# Side-chain replacements in a nanobody against a Streptomyces MDMPI domain protein

The target was the MDMPI C-terminal domain-containing protein from Streptomyces.

Target sequence: MHRYDAEAARGGTPSPIAPDFAVDGIDELLRGFHARSRSRLRSEEPRVLRVRAVDAGPDAVWTVRLSAEPPVTVRTAEGPAEAELSGPADRLYLALWNRTEVPRVTGDASLAALWRERAGI

Starting nanobody, numbered sequentially along the chain: DVQLVESGGGLVQPGGSLRLSCAASESIFSLHPMAWYRQGPGEQRELVAVILSSGRTNYADSVKGRFTISRDNAKNMVYLLMSNLRPEDTAVYYCNRIGGGPWGQGTQVTVSS

This is the structural model for those sequences.
């Protein structure tokens, strides 16, 4: 959640965000914002994180390669990944931008925690 | 720190139009998706419209076809053009980046005869 958005009202509002719009938003975050030098996402050891929007078709998947340099992200489901962040596109999009609870996390919990710690904008 | 100043609200009759503005204090905003939210009396704040840094937009069903979000990255401005206003659009309107942050004072829109 948008803890800031919900704290005044205490109830959830259904997201109005269409899945294809959310996919574009996730792509913008992962391949635009986090590919820049201002991103704080770094790992001294190479790590691979996958992000998947489960309701938006097979192309709604991103593989994020973390290193000591700015991350490199490609739209692929191929290859191994150490952890996966997934869920419905609209919930995933809001979670990734807000660093709130991701709908589903699998794999290496420490890598998912790295995202939560370092992906703030 | 980023400051957001909403303006352009007022009293308008049903069917009328208003253009809201959001001035941001930092040029970094060109890299963030921006949104308008609104909060009616006794209601929770709700997302009304979103615009990506690319310019792509998304709207709540209740305002689709009547509201248009836009941005001017060179001026660090976000706008909401509201047309065919209805009494249920009465609310305080806030802008923010989709990721959240401190809220501004908002701008009151009142739609009444």
């Amino acid at each position: 959640m948008h803890r800031y958005d919900a704290e005044a009202a205490r109830g959830g509002t259904p997201s109005p965000i269409a899945p294809d719009f959310a996919v574009d938003g996730i792509d913008e975050l992962l391949r635009g914002f986090h590919a820049r030098s201002r991103s704080r996402l770094r790992s001294e050891e190479p790590r691979v994180l996958r992000v998947r929007a489960v309701d938006a078709g097979p192309d709604a998947v991103w593989t994020v390669r973390l290193s000591a340099e700015p991350p490199v992200t490609v739209r692929t489901a191929e290859g191994p990944a150490e952890a996966e962040l997934s869920g419905p596109a609209d919930r995933l999009y809001l979670a990734l931008w807000n660093r709130t609870e991701v709908p589903r996390v699998t794999g290496d919990a420490s890598l998912a925690a790295l995202w939560r710690e370092r992906a703030g904008i | 720190d980023v400051q957001l100043v909403e303006s352009g609200g007022g009293l308008v009759q049903p069917g009328g139009s208003l253009r809201l503005s959001c001035a941001a204090s930092e040029s970094i905003f060109s890299l963030h998706p921006m949104a308008w939210y609104r909060q009616g009396p006794g209601e929770q704040r709700e997302l009304v419209a979103v615009i990506l840094s690319s310019g792509r937009t998304n709207y709540a069903d209740s305002v689709k076809g009547r509201f248009t979000i836009s941005r001017d990255n060179a001026k660090n401005m976000v706008y909401l053009l509201m047309s065919n206003l209805r009494p249920e659009d009465t609310a305080v309107y806030y802008c923010n980046r989709i990721g959240g942050g401190p809220w501004g004072q908002g701008t009151q829109v009142t739609v009444s005869s």

All structures and effects described here were predicted by computer, and none was confirmed by experiment.

## Design 1: Arg56→Lys + Tyr59→Leu

Predicted binding was improved by these two CDR2 replacements, and the design became the incumbent. Arg56 had formed salt bridges with target Asp20 and Asp24; lysine kept only the second and still lay against target Phe21. Position 59 grazed target Pro16 before and after, while binder Leu31 gained contact with target Phe33. These contacts did not clearly explain the gain, and neither replacement was tested alone.

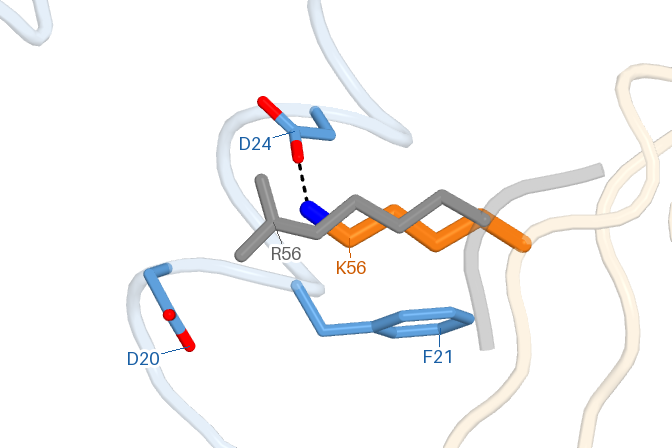
Arg56→Lys, with the old side chain in gray, the new one in orange, and target Asp20, Phe21 and Asp24 in blue. In every panel, a dashed line is a polar contact in that particular model; the text counts only contacts that most of the models share.

## Design 2: Asn58→Val

Valine at this CDR2 position was computed to be unfavorable. Asparagine had hydrogen-bonded to the target backbone at Pro16 and Ala18, whereas valine offered only nonpolar contact with target Pro16 and Phe21. The binder shifted, and its Ser54 lost a backbone hydrogen bond to target Glu28, suggesting that the branched side chain fitted poorly.

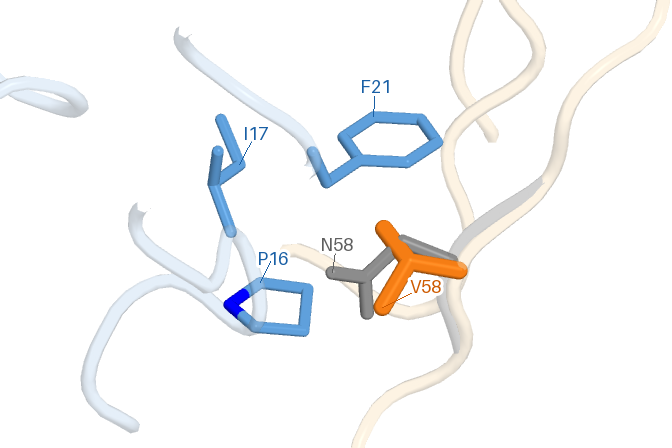
Asn58→Val near target Pro16, Ile17 and Phe21, with the old binder laid onto the new pose.

## Design 3: Pro33→His + Ser53→Asn

This pair was expected to give a far weaker binder. In the incumbent, CDR1 Pro33 rested against target Trp97, and CDR2 Ser53 hydrogen-bonded to target Glu28. The variant could not be placed reliably on the target, so its contacts were unknown, as was each replacement's share of the loss.

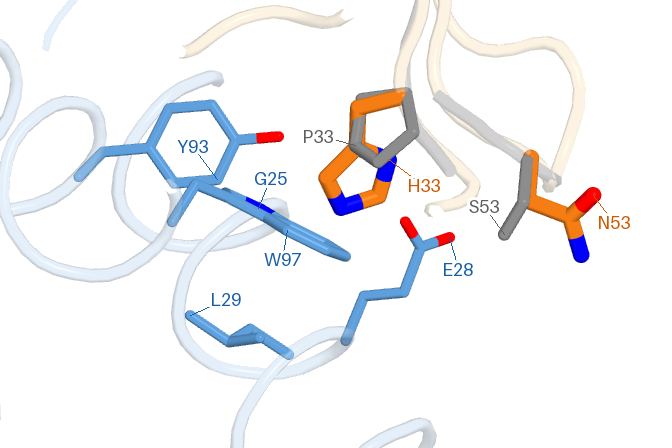
Pro33→His + Ser53→Asn laid onto the earlier pose, near target Glu28, Tyr93 and Trp97.

## Design 4: Val50→Gly

Removing this CDR2 side chain left predicted binding essentially unchanged, and the incumbent stayed. Valine's contact with target Phe21 mostly disappeared, and binder Leu31 left target Phe33. In the shifted pose, however, binder Ile98 reached Phe21, which may have compensated.

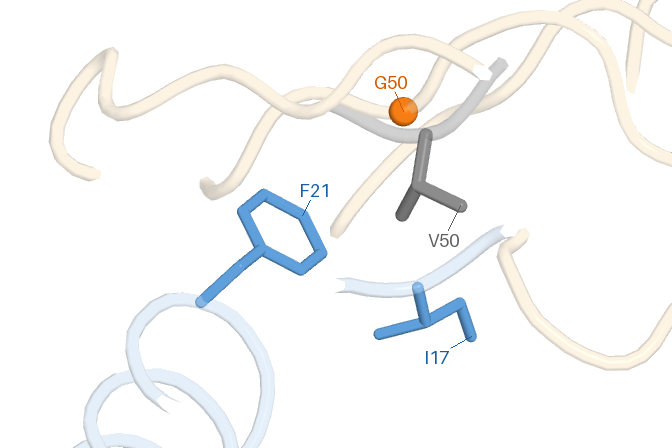
Val50→Gly beside target Ile17 and Phe21.

## Design 5: His32→Phe + Leu52→Arg

The predicted effect of these replacements was negative. In CDR1, Phe32 kept histidine's contact with target Ile121 but not with Trp97. In CDR2, Arg52 retained leucine's contacts with target Phe21, Asp24 and Gly25, adding a hydrogen bond to the Asp24 backbone and a salt bridge with Glu28. Yet the binder moved, and its Ser53 and Ser54 lost their hydrogen bonds to Glu28. The new salt bridge may have cost more than it supplied.

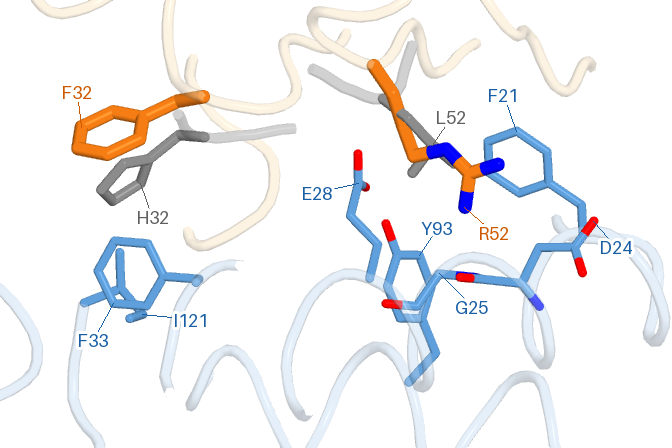
His32→Phe + Leu52→Arg among target Phe21, Asp24, Glu28 and Ile121.

## Design 6: Leu31→Met + Val50→Ile

Together, these replacements were computed to be neutral and were not kept. Met31 in CDR1 preserved contact with target Phe33 and also reached Arg38, while Ile50 added target Ile17 to its contact with Phe21. Touching more of the target brought no evident benefit.

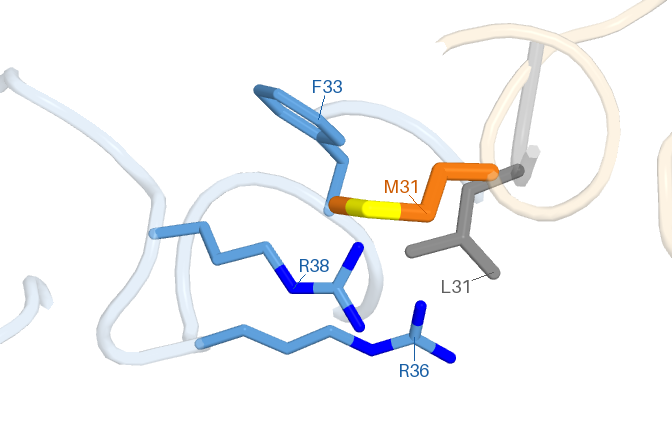
Leu31→Met beside target Phe33, Arg36 and Arg38.

## Design 7: Leu52→Lys

Predicted binding was reduced by lysine at position 52. It formed a salt bridge with target Asp24 and a hydrogen bond to the Phe21 backbone, but gave up leucine's close fit against Asp24 and Gly25. The pose changed, and binder Ser54 again lost its bond to target Glu28. Despite the nearby acids, this spot appeared to prefer leucine's shape to a long, positively charged side chain.

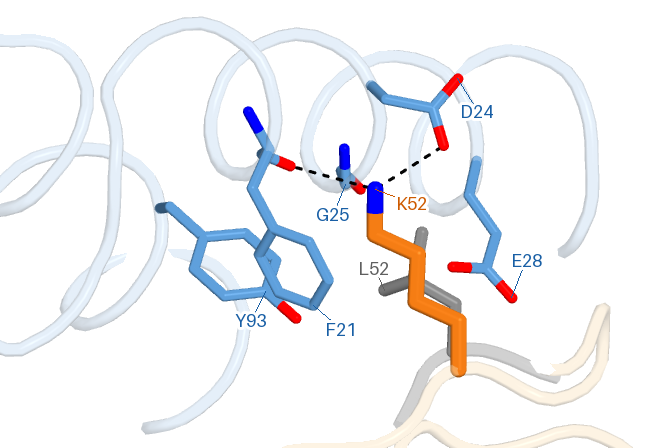
Leu52→Lys among target Phe21, Asp24, Gly25 and Glu28.

## Design 8: His32→Glu

Glutamate at position 32 had no appreciable predicted effect, so histidine remained. Histidine had lain against target Trp97 and Ile121, whereas glutamate only brushed target Phe33 and Ile121. The histidine contacts therefore seemed to contribute little.

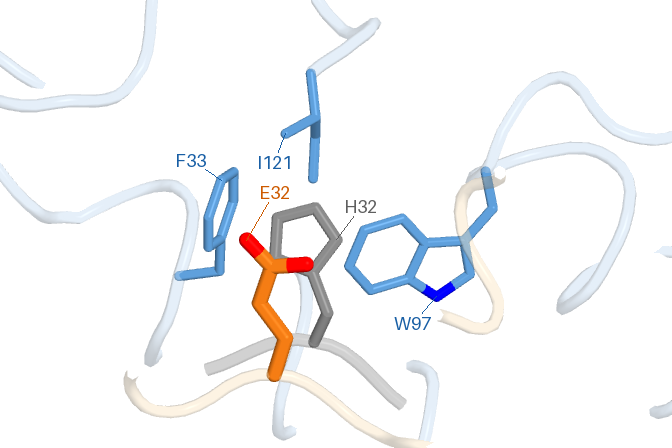
His32→Glu near target Phe33, Trp97 and Ile121.

## Design 9: Asn58→Tyr

With tyrosine at position 58, the nanobody was expected to be a weaker binder. Tyrosine lay against target Pro16, Ile17 and Phe21 and kept the hydrogen bond to the Pro16 backbone, but lost the one to Ala18. As with valine, the pose moved, possibly because the site accommodated a bulkier shape poorly.

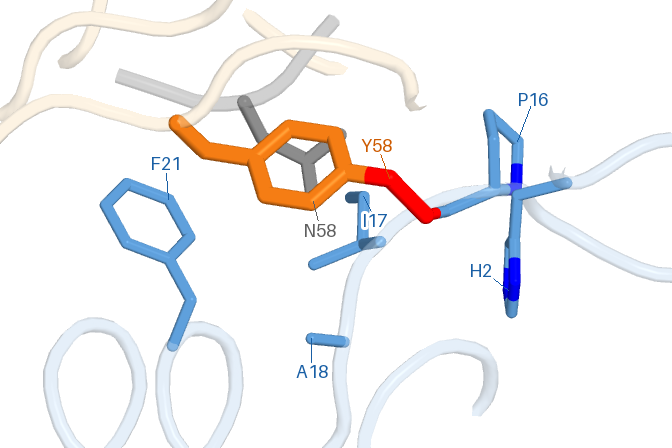
Asn58→Tyr beside target Pro16, Ile17, Ala18 and Phe21.

## Design 10: Leu59→Phe + Gly100→Glu

This combination was computed to be unfavorable. Phe59, like leucine, only skimmed target Pro16. In CDR3, Gly100 had lacked any steady contact, and glutamate made only marginal ones with target Asn98 and Arg99, forming no salt bridge. Such faint contacts did not explain the decline.

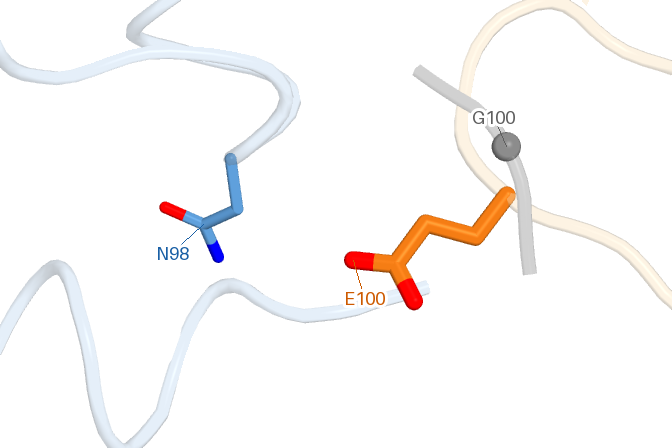
Gly100→Glu near target Asn98.

## Design 11: Arg97→Lys + Gly100→His

Predicted binding was about the same with these CDR3 replacements, which were not carried forward. Arg97 had grazed target Ile121, while lysine sat near the like charge of target Arg99. His100 leaned on that arginine and hydrogen-bonded to its backbone. Repulsion and new contact may have cancelled out.

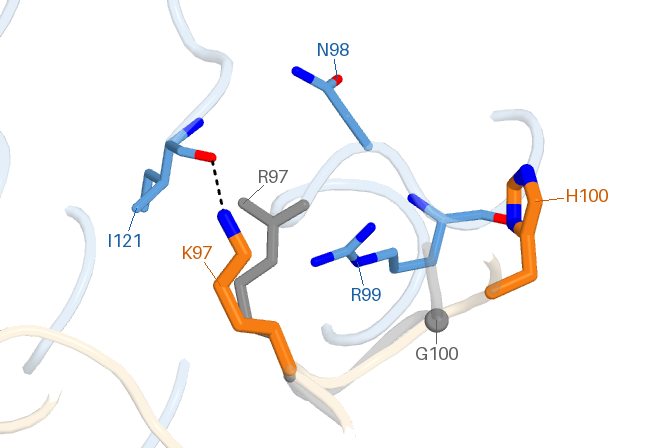
Arg97→Lys + Gly100→His near target Asn98, Arg99 and Ile121.

## Design 12: Pro33→Arg

The predicted effect of arginine at position 33 was strongly negative. Proline had sat against target Trp97, and without it no dependable binding pose emerged. A replacement here was thus sufficient for a loss like that in design 3. Both results suggested that the site needed proline's compact ring or its restraint on the backbone.

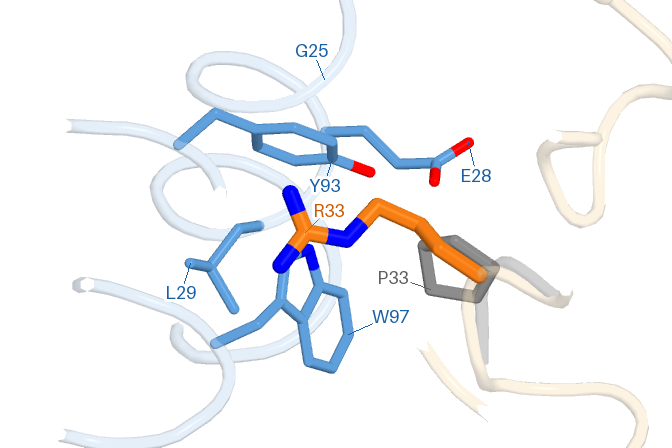
Pro33→Arg laid onto the earlier pose, near target Glu28, Tyr93 and Trp97.

## Design 13: Leu52→Tyr + Gly100→Asn

These replacements reduced predicted binding. Tyr52 traded leucine's nonpolar contact with target Phe21 for a hydrogen bond to its backbone and extended to Glu28; Asn100 found no steady partner. As the binder shifted, its Lys56 lost close contact with target Phe21 and Asp24, and its Leu31 left target Phe33. The large ring was a plausible cause, though it was not tested alone.

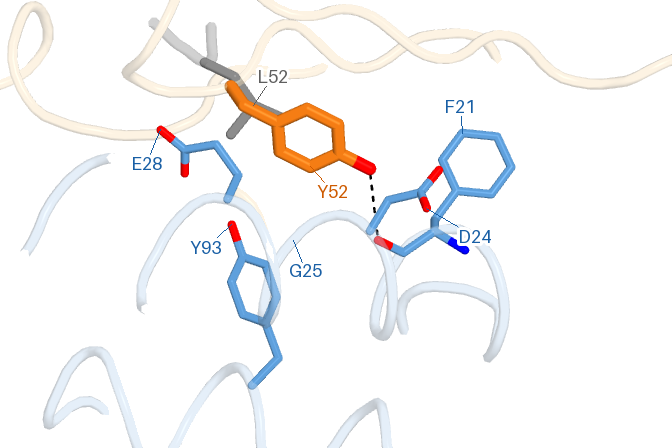
Leu52→Tyr among target Phe21, Asp24, Gly25 and Glu28.

## Design 14: Thr57→Asp + Gly99→Thr

The pair was computed to be neutral, leaving the incumbent in place. Position 57 in CDR2 stayed at the fringe of target Phe21. In CDR3, Gly99 had brushed target Leu94, whereas threonine met target Trp97 and Arg99, with a backbone hydrogen bond to the latter. The added contacts came with a shifted pose and no net gain.

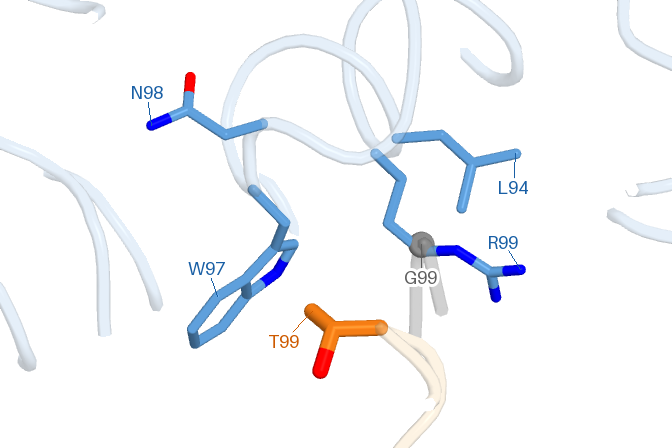
Gly99→Thr beside target Leu94, Trp97 and Arg99.

## Design 15: His32→Met + Ile98→Leu

This design was expected to be a stronger binder and became the incumbent. Met32 kept histidine's contacts with target Trp97 and Ile121. In CDR3, Leu98 retained target Tyr93 and Leu94 but exchanged Trp97 for Ile17. The adjusted pose brought binder Pro33 and Leu52 against target Tyr93 and gave binder Ser54 a further hydrogen bond to target Glu28. Better seating of these residues may have produced the gain, which could not be assigned to either replacement alone.

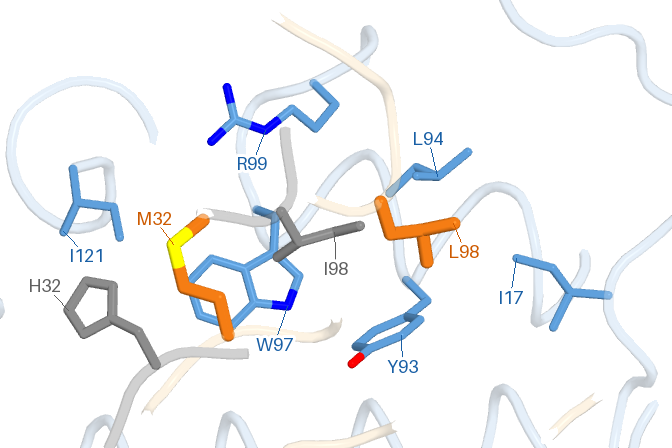
His32→Met + Ile98→Leu among target Ile17, Tyr93, Leu94, Trp97 and Ile121.

## Design 16: Asn58→Gly

The predicted effect of glycine at position 58 was positive, and it was carried forward. Asparagine's hydrogen bond to the target Ala18 backbone disappeared, leaving only light contact with Pro16 and Phe21. In the new pose, binder Val50 reached target Pro16, and binder Lys56 gained a salt bridge with target Asp20. Considered alongside valine and tyrosine, glycine suggested that free space here let the neighboring residues fit better.

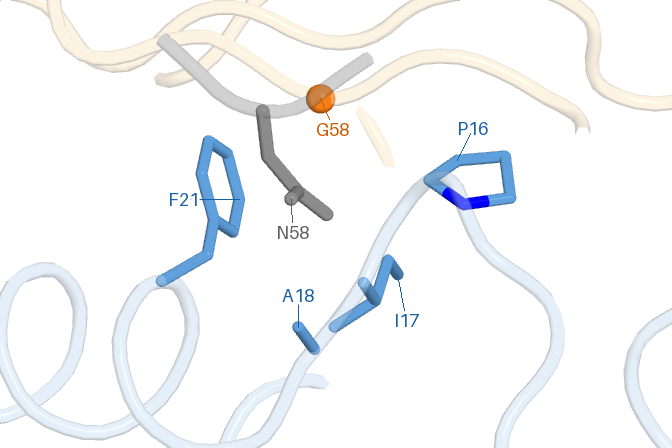
Asn58→Gly beside target Pro16, Ile17, Ala18 and Phe21.

## Design 17: Leu59→Val + Gly100→Thr

Against the new incumbent, this pair was computed to be unfavorable. Both positions stayed peripheral, Val59 near target Ser15 and Pro16, and Thr100 near target Asn98 instead of Arg99. Elsewhere, binder Pro33 lost target Tyr93, and binder Ser54 lost a hydrogen bond to target Glu28. Those losses may have outweighed new contacts with target Ile17 and Trp97 and the relief of a like-charge pairing.

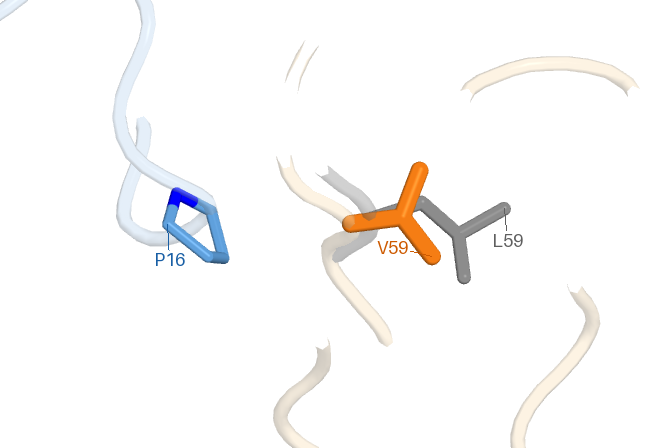
Leu59→Val near target Pro16.

## The resulting nanobody and what the target wanted

Design 16 was the best overall, carrying His32→Met + Arg56→Lys + Asn58→Gly + Tyr59→Leu + Ile98→Leu. Its predicted binding was greatly improved over the start, and its interface was modelled with confidence.

Final sequence: DVQLVESGGGLVQPGGSLRLSCAASESIFSLMPMAWYRQGPGEQRELVAVILSSGKTGLADSVKGRFTISRDNAKNMVYLLMSNLRPEDTAVYYCNRLGGGPWGQGTQVTVSS

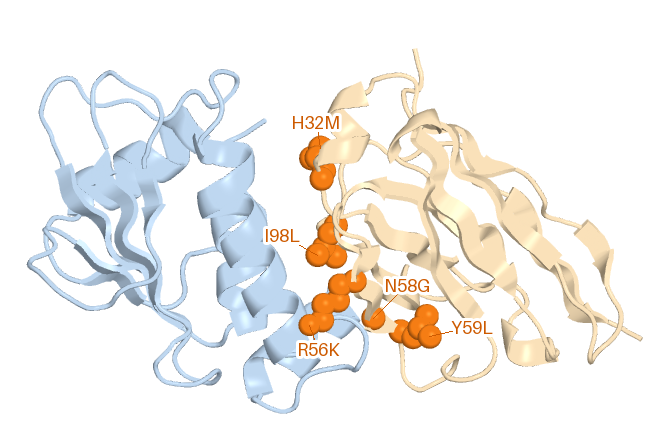
The final complex, with the target in pale blue, the binder in pale orange and the side chains that differ from the start as orange spheres.

The predictions favored modestly sized nonpolar side chains at the center of the interface: binder Pro33 against target Tyr93 and Trp97, Leu52 against target Phe21, Gly25 and Tyr93, and Leu98 against target Ile17, Tyr93 and Leu94. Around them, binder Ser53 and Ser54 hydrogen-bonded to target Glu28, and Lys56 supplied a positive charge for target Asp20 and Asp24. Glycine was preferred at binder position 58, while positions 31, 32 and 50 tolerated some variety.

The predictions argued most strongly against replacing binder Pro33 with a large residue. They also disfavored positive or aromatic side chains at 52 and valine or tyrosine at 58, and no design that replaced Gly100 came out ahead. Extra contacts alone were a poor guide, especially when they came at the expense of the serine hydrogen bonds to target Glu28.